Editing a minibinder against a Glycomyces DUF1349 domain-containing protein

The starting design was an 86-residue helical minibinder that laid its third and fourth helices against strands and neighbouring loops of a DUF1349 domain-containing protein from Glycomyces. All structures and binding effects here are model predictions, and experiments might show something different.

Target sequence: MITPYFEIKTTFTRSAGSEQLREHVYIYGLELEGDGEIAMRFRPEHRHQHAEASLTIRVDESNWIKTGAEYLGGQHLVSTVTTREHTNWSLSPVDTESDEIWLRLIRAGGTITVAHADDGVDYTTIASTYLPGGVPVMAGIASTRPVHESFWDAAQDLDIDVD

Starting binder: SPFLDKQIDRIDKLIDELEETGEVTDDMLDELQDIINELIDYTKDEAKKKFAEYYALVLEDVKETRDVDDLYNLLNSAYNFAVYNQ

Computed backbone of the complex, before any changes:
């Protein structure tokens, strides 16, 4: 397998830009009005030509989180970047016997939880942070490059649940 | 930031070259080393600077493996760092 897999359960919306990255950031997802979660399987050892995707929840240009899997220096890593007045960056090695990394972002009020699993089932929390609750957000995939339509046709592991 | 736009363009060209040639060359590695060093010097937030310094360590590994996928992974990580560091 050389392509990331996403499962799209809902209509996604392309949008572009952030205050820092307007010309280089594309968000493919849906508006989430309340609590919910998104999950995605990453295969970071296997690259596709067009994009490195991350899970994101975005309130606005100054309030967002992204998390994704990387494979660098022979290690599987989870990269998490959160912006809320100040940016917090973390890079967490994960110990896995698989070339698959499952990530989940969970919104419950103002709390955003980042969780990881090897198998898409047994998740362990790796980070928790605040983003403003009670407002609509964009939830989905963030990419620094446009993603081809064929990428979405092959994406089978993105799971977006809304409450 | 004109500075980060420059680094983004430089990394983009390396990605294109790697995709076109399928080979890891000394010139590519030297250019990426310069880009990462410049990102380290530019980045004032200590936590973010540690990421750029980590990419420099990964580059030392790539110099040893000369693996196309290893270099591609690092280029993408550095590219995303520059984009999200704006």
């Amino acid at each position: 397998m050389i392509t990331p897999y996403f499962e799209i359960k809902t209509t996604f919306t392309r949008s572009a830009g952030s205050e820092q990255l307007r010309e280089h950031v594309y968000i493919y997802g849906l508006e989430l009005e309340g609590d919910g979660e998104i999950a995605m399987r990453f295969r970071p050892e296997h690259r596709h030509q067009h994009a490195e995707a991350s899970l994101t929840i975005r309130v606005d240009e100054s309030n967002w989180i992204k998390t994704g899997a990387e494979y660098l220096g022979g290690q599987h890593l989870v990269s998490t970047v959160t912006t809320r007045e100040h940016t917090n960056w973390s890079l967490s090695p994960v110990d896995t016997e698989s070339d698959e990394i499952w990530l989940r972002l969970i919104r419950a009020g103002g709390t955003i939880t980042v969780a990881h699993a090897d198998d898409g089932v047994d998740y362990t929390t790796i980070a928790s942070t605040y983003l403003p609750g009670g407002v609509p957000v964009m939830a989905g995939i963030a990419s620094t490059r446009p993603v081809h339509e064929s990428f979405w046709d092959a994406a089978q592991d993105l799971d977006i649940d809304v409450d | 930031s004109p500075f980060l736009d420059k680094q983004i363009d430089r990394i983009d060209k390396l990605i294109d070259e790697l995709e076109e040639t399928g080979e890891v060359t000394d010139d590519m590695l030297d250019e990426l080393q310069d880009i990462i060093n410049e990102l380290i010097d530019y980045t004032k937030d200590e936590a973010k600077k540690k990421f750029a310094e980590y990419y420099a360590l990964v580059l030392e590994d790539v110099k040893e493996t000369r693996d196309v996928d290893d270099l591609y992974n690092l280029l993408n990580s550095a590219y995303n760092f520059a984009v999200y560091n704006q």

On binder helix 3, F51, Y54, Y55 and V58 covered a largely hydrophobic patch around target L72, L77, W89 and L91. Helix 4 supplied hydrogen bonds, including S77 to target E70 and N73 to the backbone of target Y71, while D12 on helix 1 paired with target R145. Each variant was compared with the best design up to that point, called the parent sequence.

The first edit, F51M, replaced a helix 3 ring that rested on target W89, S90 and L91. Predicted binding was about the same, and the parent sequence stayed. Methionine still reached target W89 and L91, so a flexible hydrophobic chain apparently could stand in for the ring.

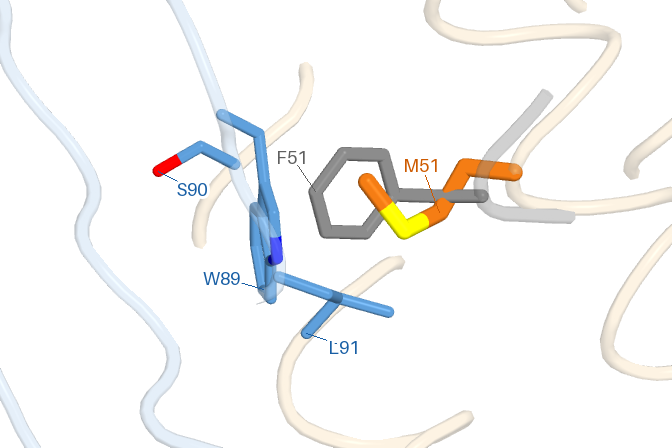
F51M beside target W89, S90 and L91, with the old side chain gray, the new one orange and target residues blue. These views use one predicted model apiece and draw its polar contacts as dashes; the description keeps to bonds found in a majority of the models.

N80F removed a helix 4 amide that hydrogen-bonded to target T144. The variant was level by the score and was not kept. The ring lay against target E52 and T144, perhaps making up in packing for the lost hydrogen bond.

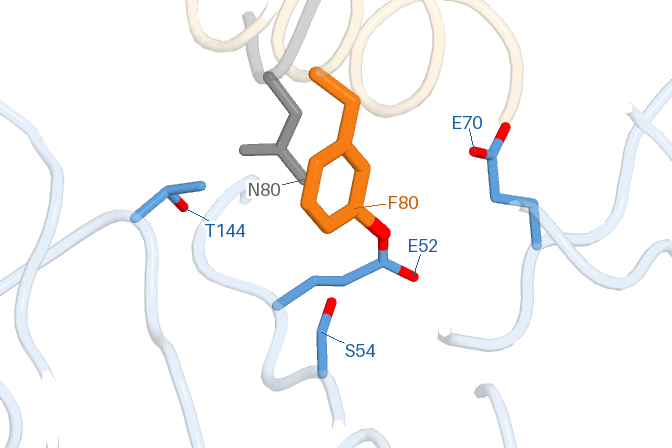
N80F with target E52, S54, E70 and T144.

Near the end of helix 4, Y84P took away a tyrosine nestled against target V25, W64, K66, W89 and T144. It was expected neither to help nor to hurt, and tyrosine stayed. Proline made no lasting contact, but the binder shifted and its Q86 reached target R58, W64 and K66, which may have compensated.

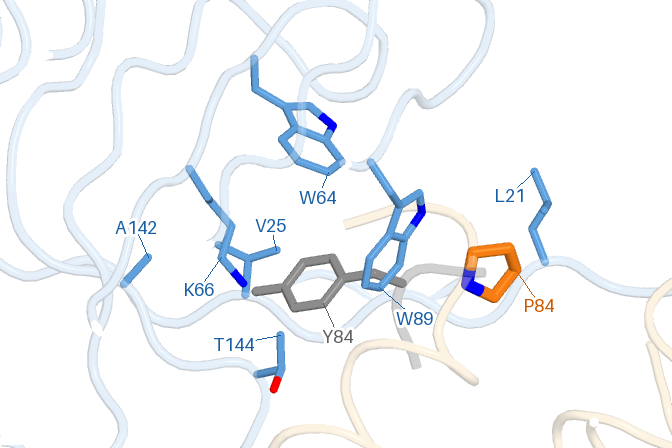
Y84P with target V25, W64, K66, W89 and T144.

Y72H changed a helix 4 residue that hydrogen-bonded to the backbone of target Q49. The score did not separate it from the parent sequence, which was retained. Histidine leaned on target H48 instead, suggesting that the original bond was replaceable.

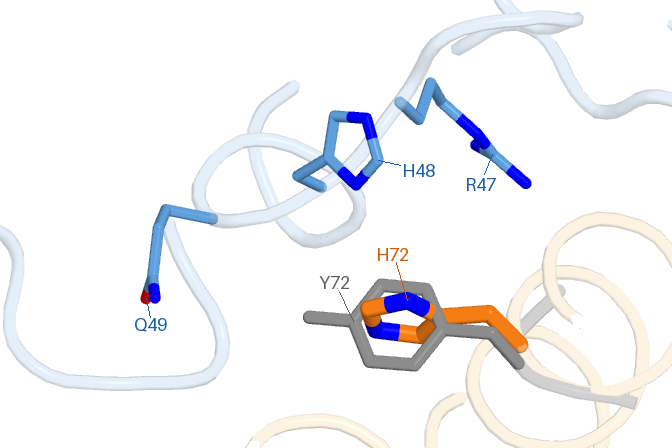
Y72H near target R47, H48 and Q49.

S77H/Y79S altered helix 4 where S77 bonded to target E70 and touched target L72, and where Y79 lay on target T144. This variant was predicted to bind worse and was dropped. It could not be placed reliably on the target. Histidine may have crowded the serine's site, though losing the tyrosine ring could also have mattered.

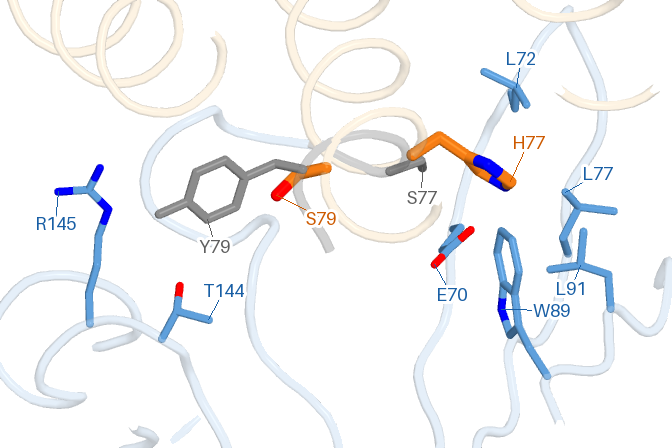
S77H/Y79S with target E70, L72, T144 and R145.

On helix 1, I8L exchanged an isoleucine that only grazed target H24. Expected binding hardly moved, so isoleucine remained. Leucine had no persistent target contact, and there was probably little to lose at this edge.

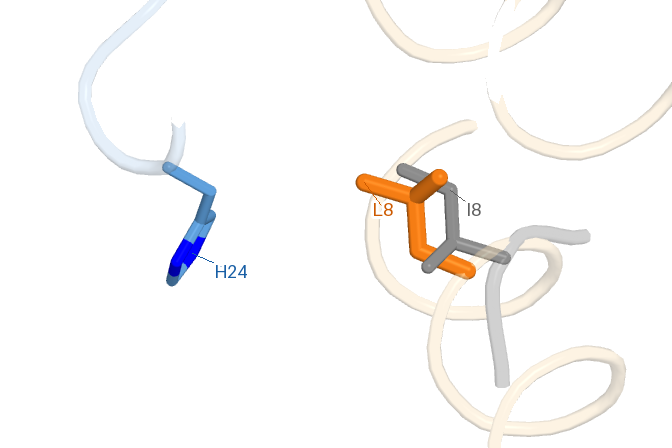
I8L next to target H24.

D12S/Y54F/Y72L/S77D edited the salt bridge to target R145, the ring on target L72, L77 and L91, and the hydrogen bonds to target Q49 and E70. It was far inferior by the score and was discarded. No dependable pose emerged. Placing an aspartate beside target E70 could have caused repulsion, but that edit was not tested alone.

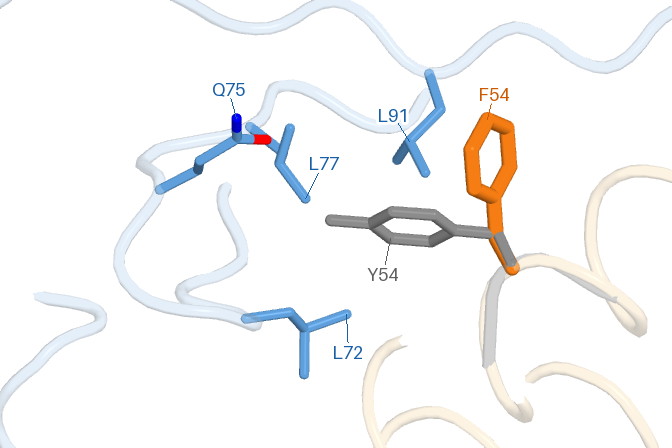
Y54F with target L72, Q75, L77 and L91, the variant laid onto the earlier design's pose.

In K48R/V83I, the original helix 3 lysine brushed target T87, and the helix 4 valine sat against target H24 and T144. The pair was predicted to bind about as well as the parent sequence and was not adopted. Arginine bonded to the backbone of target T87, while isoleucine kept target T144 but lost H24, possibly an even trade.

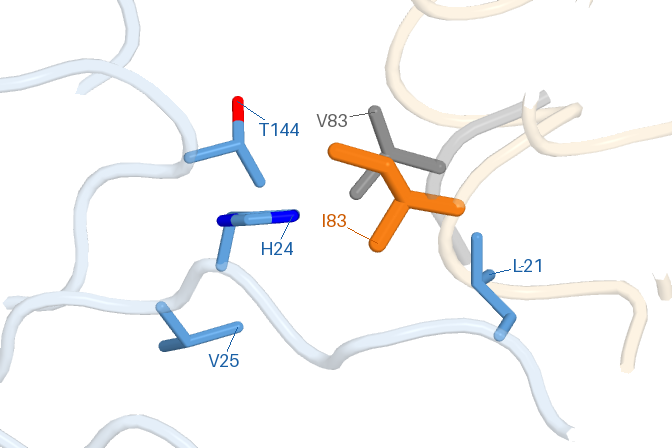
V83I with target L21, H24, V25 and T144.

E19Y/K48R/V58N/L74K involved V58, which rested on target L72, along with E19, which had no stable partner, and K48 and L74, which skimmed target T87 and L72 respectively. By the score it was roughly a tie, leaving the parent sequence in place. In a shifted pose, Y19 met target F151 and R48 engaged target T87 and W89. However, N58 left the interface and N80 lost its bond to target T144, so gains and losses may have cancelled.

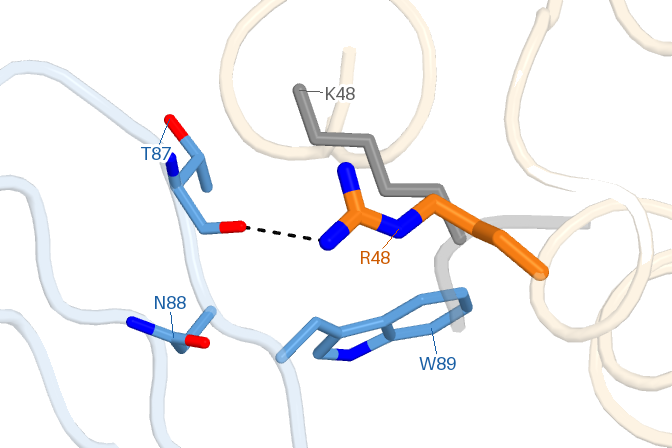
K48R beside target T87, N88 and W89.

Y54F, by itself, removed the hydroxyl from the helix 3 ring lying on target L72, L77 and L91. It was predicted to bind better and became the parent sequence. Phenylalanine touched the same leucines, so the likely benefit was no longer holding a polar group against a greasy surface. Its earlier appearance in a poorly scoring combination showed how companion edits can hide a useful one.

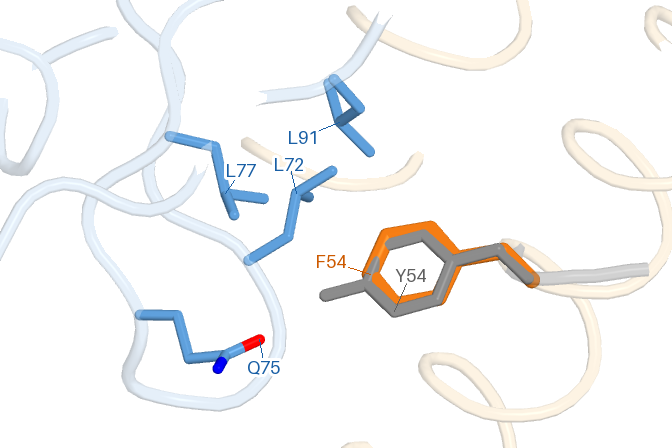
Y54F with target L72, Q75, L77 and L91.

D5L/E19H/V83T/Q86R came next. D5 and Q86 had only glancing contact with target H24, E19 had no regular partner, and V83 lay against target H24 and T144. The combination was expected to hurt and was set aside. The binder moved, with L5 on target L21 and T83 bonded to target R14, while H19 and R86 went unengaged. Its K48 and F51 lost packing on target W89 and S90 respectively, so the shift may have cost more than it returned.

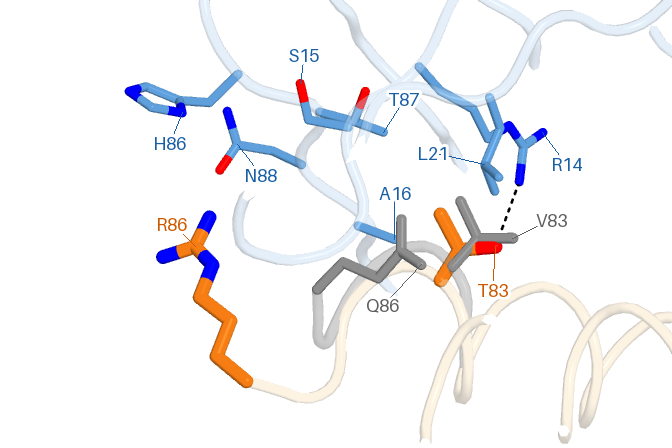
V83T and Q86R with target R14, L21 and T87, the old binder laid onto the new pose.

D12Y/V58T replaced the aspartate paired with target R145 and the valine on target L72. The result was inferior by the score and went no further. Tyrosine only skirted target R145 and P146, although binder E19 took over the salt bridge. Threonine still touched target L72, where its hydroxyl may have been unwelcome, but the contacts did not single out a cause.

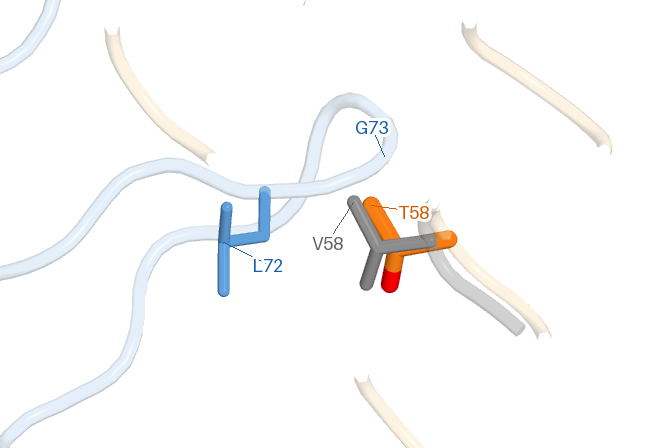
V58T beside target L72 and G73.

N73F/V83L enlarged two helix 4 residues, the asparagine bonded to the backbone of target Y71 and the valine on target H24 and T144. Predicted binding was far worse, and neither edit was kept. With no trustworthy pose, one could only infer that phenylalanine, bulky and lacking a side-chain hydrogen bond, fitted poorly, or that leucine disturbed the helix end.

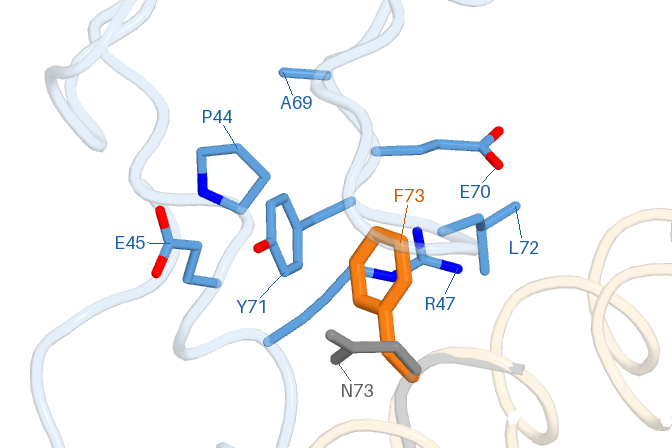
N73F with target R47, E70, Y71 and L72, the variant laid onto the earlier design's pose.

E46P/N73S changed that same asparagine at target Y71, plus a helix 3 glutamate with no sustained target contact. This variant was superior by the score, and both edits joined Y54F in the parent sequence. Serine preserved the backbone bond and added packing against target H48, while binder I15 and Y79 reached target R145. The smaller side chain may have allowed a closer fit, though proline could have contributed through the binder's own shape.

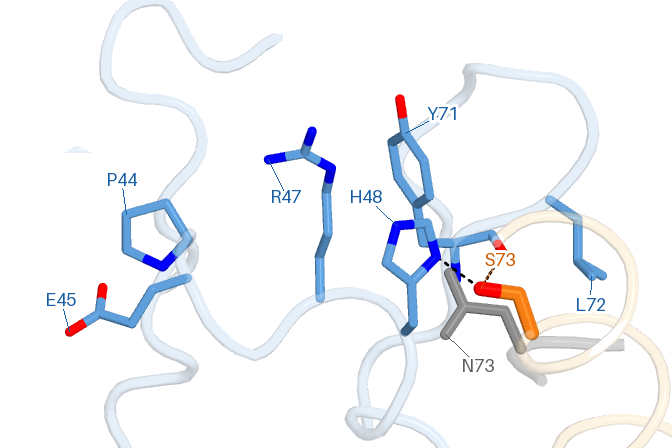
N73S with target R47, H48, Y71 and L72.

A47D/F51R/S73N/Y79F changed a noncontacting alanine, the phenylalanine on target W89, S90 and L91, the serine at target H48 and Y71, and the tyrosine on target T144 and R145. It was predicted to bind worse, so the parent sequence stood. R51 formed a salt bridge with target E70 and a hydrogen bond to target S79, but N73 lacked the packing on target H48, and F79 no longer reached target R145. Those losses may have outweighed the new polar contacts.

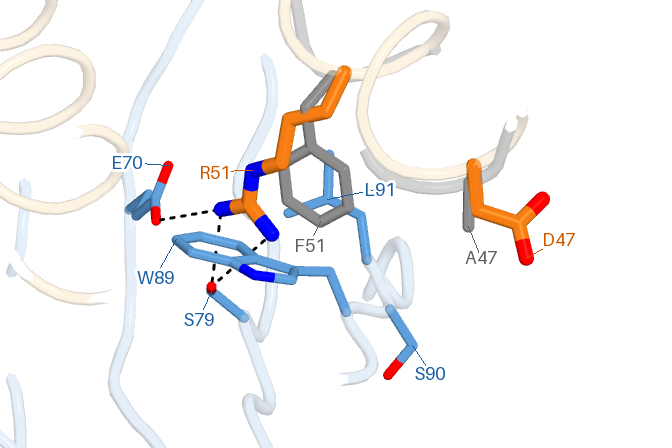
F51R and A47D with target E70, S79, W89 and L91.

Before K48R/D69S/S77R/Q86M, K48 lay on target W89, D69 touched target H48, S77 bonded to target E70 beside target L72, and Q86 made a backbone hydrogen bond with target R22. The set was expected to hurt greatly and was rejected. It gave no reliable binding pose. Histidine, aspartate and arginine at binder position 77 had now all accompanied that result, suggesting limited room regardless of charge, although each came with other edits.

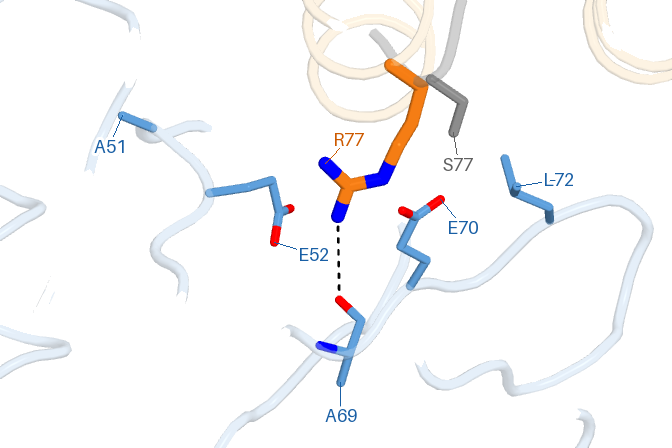
S77R with target A51, E52, E70 and L72.

D12M/F51R/A52L/Y79F revisited the aspartate paired with target R145, the ring on target W89, S90 and L91, and the tyrosine on target T144 and R145, along with an alanine outside the interface. It was predicted to bind better, and all four edits were carried forward. R51 kept the packing on target W89 and L91 while pairing with target E70 and bonding to target S79 and the S90 backbone. Arginine suits such mixed sites because its charged tip sits on a hydrocarbon stem. M12 and F79 met target H24, binder E19 paired with target R145, and L52 stayed clear of the target. Since F51R/Y79F had also appeared in an inferior variant, the accompanying residues probably mattered, including the retained S73.

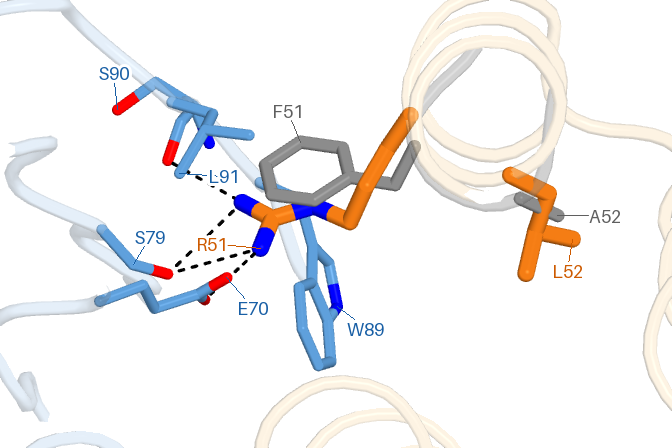
F51R and A52L with target E70, S79, W89, S90 and L91.

E19D/S73D shortened the glutamate paired with target R145 and put a charge in place of the serine bonded to target H48 and the Y71 backbone. The variant was far inferior by the score and was not kept. D19 lost its salt bridge, plausibly for lack of reach. D73 gained one with target R47 and still bonded to target H48, but gave up the backbone bond. Either loss, or the cost of partly burying a carboxylate, could have been responsible.

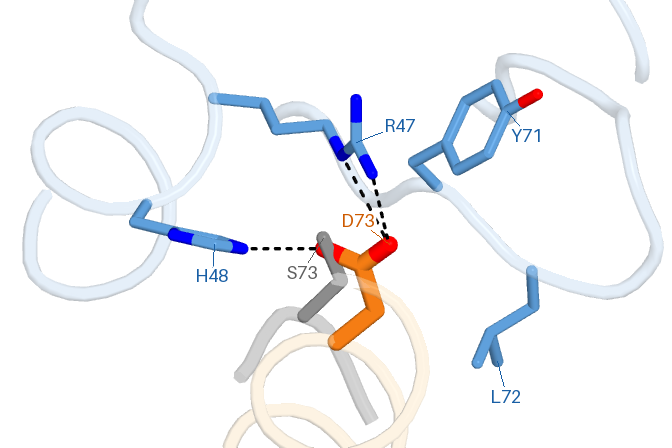
S73D with target R47, H48, Y71 and L72.

The best design overall carried D12M/E46P/F51R/A52L/Y54F/N73S/Y79F. It was predicted to bind far better than the start, with a confidently modelled interface.

Final binder: SPFLDKQIDRIMKLIDELEETGEVTDDMLDELQDIINELIDYTKDPAKKKRLEFYALVLEDVKETRDVDDLYSLLNSAFNFAVYNQ

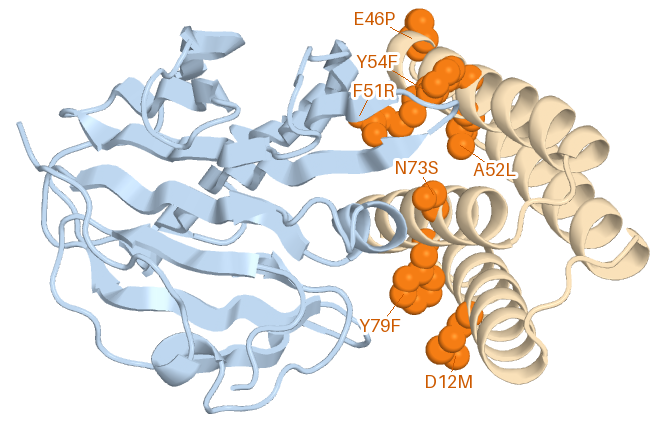
The final complex, with the target pale blue, the binder pale orange and side chains that differ from the start as orange spheres.

Taken together, the predictions favored hydrophobic cover for target L72, L77 and L91, provided by binder F54 with Y55 and V58 alongside. Y54F was the only gain isolated to a single edit. Target W89 was covered by binder F81, Y84 and position 51, where phenylalanine or methionine served and where arginine, in the best combination, also reached target E70. Toward the edge, that design placed nonpolar M12, F79 and V83 against target H24 and used E19 to reach target R145.

On helix 4, the predictions favored small, neutral hydrogen-bonding residues: S73 for target H48 and the Y71 backbone, and S77 for target E70. Bulk or charge at those two binder positions was the clearest thing to avoid, although that evidence came from combined edits. A new salt bridge did not guarantee better predicted binding when existing contacts were lost along the way.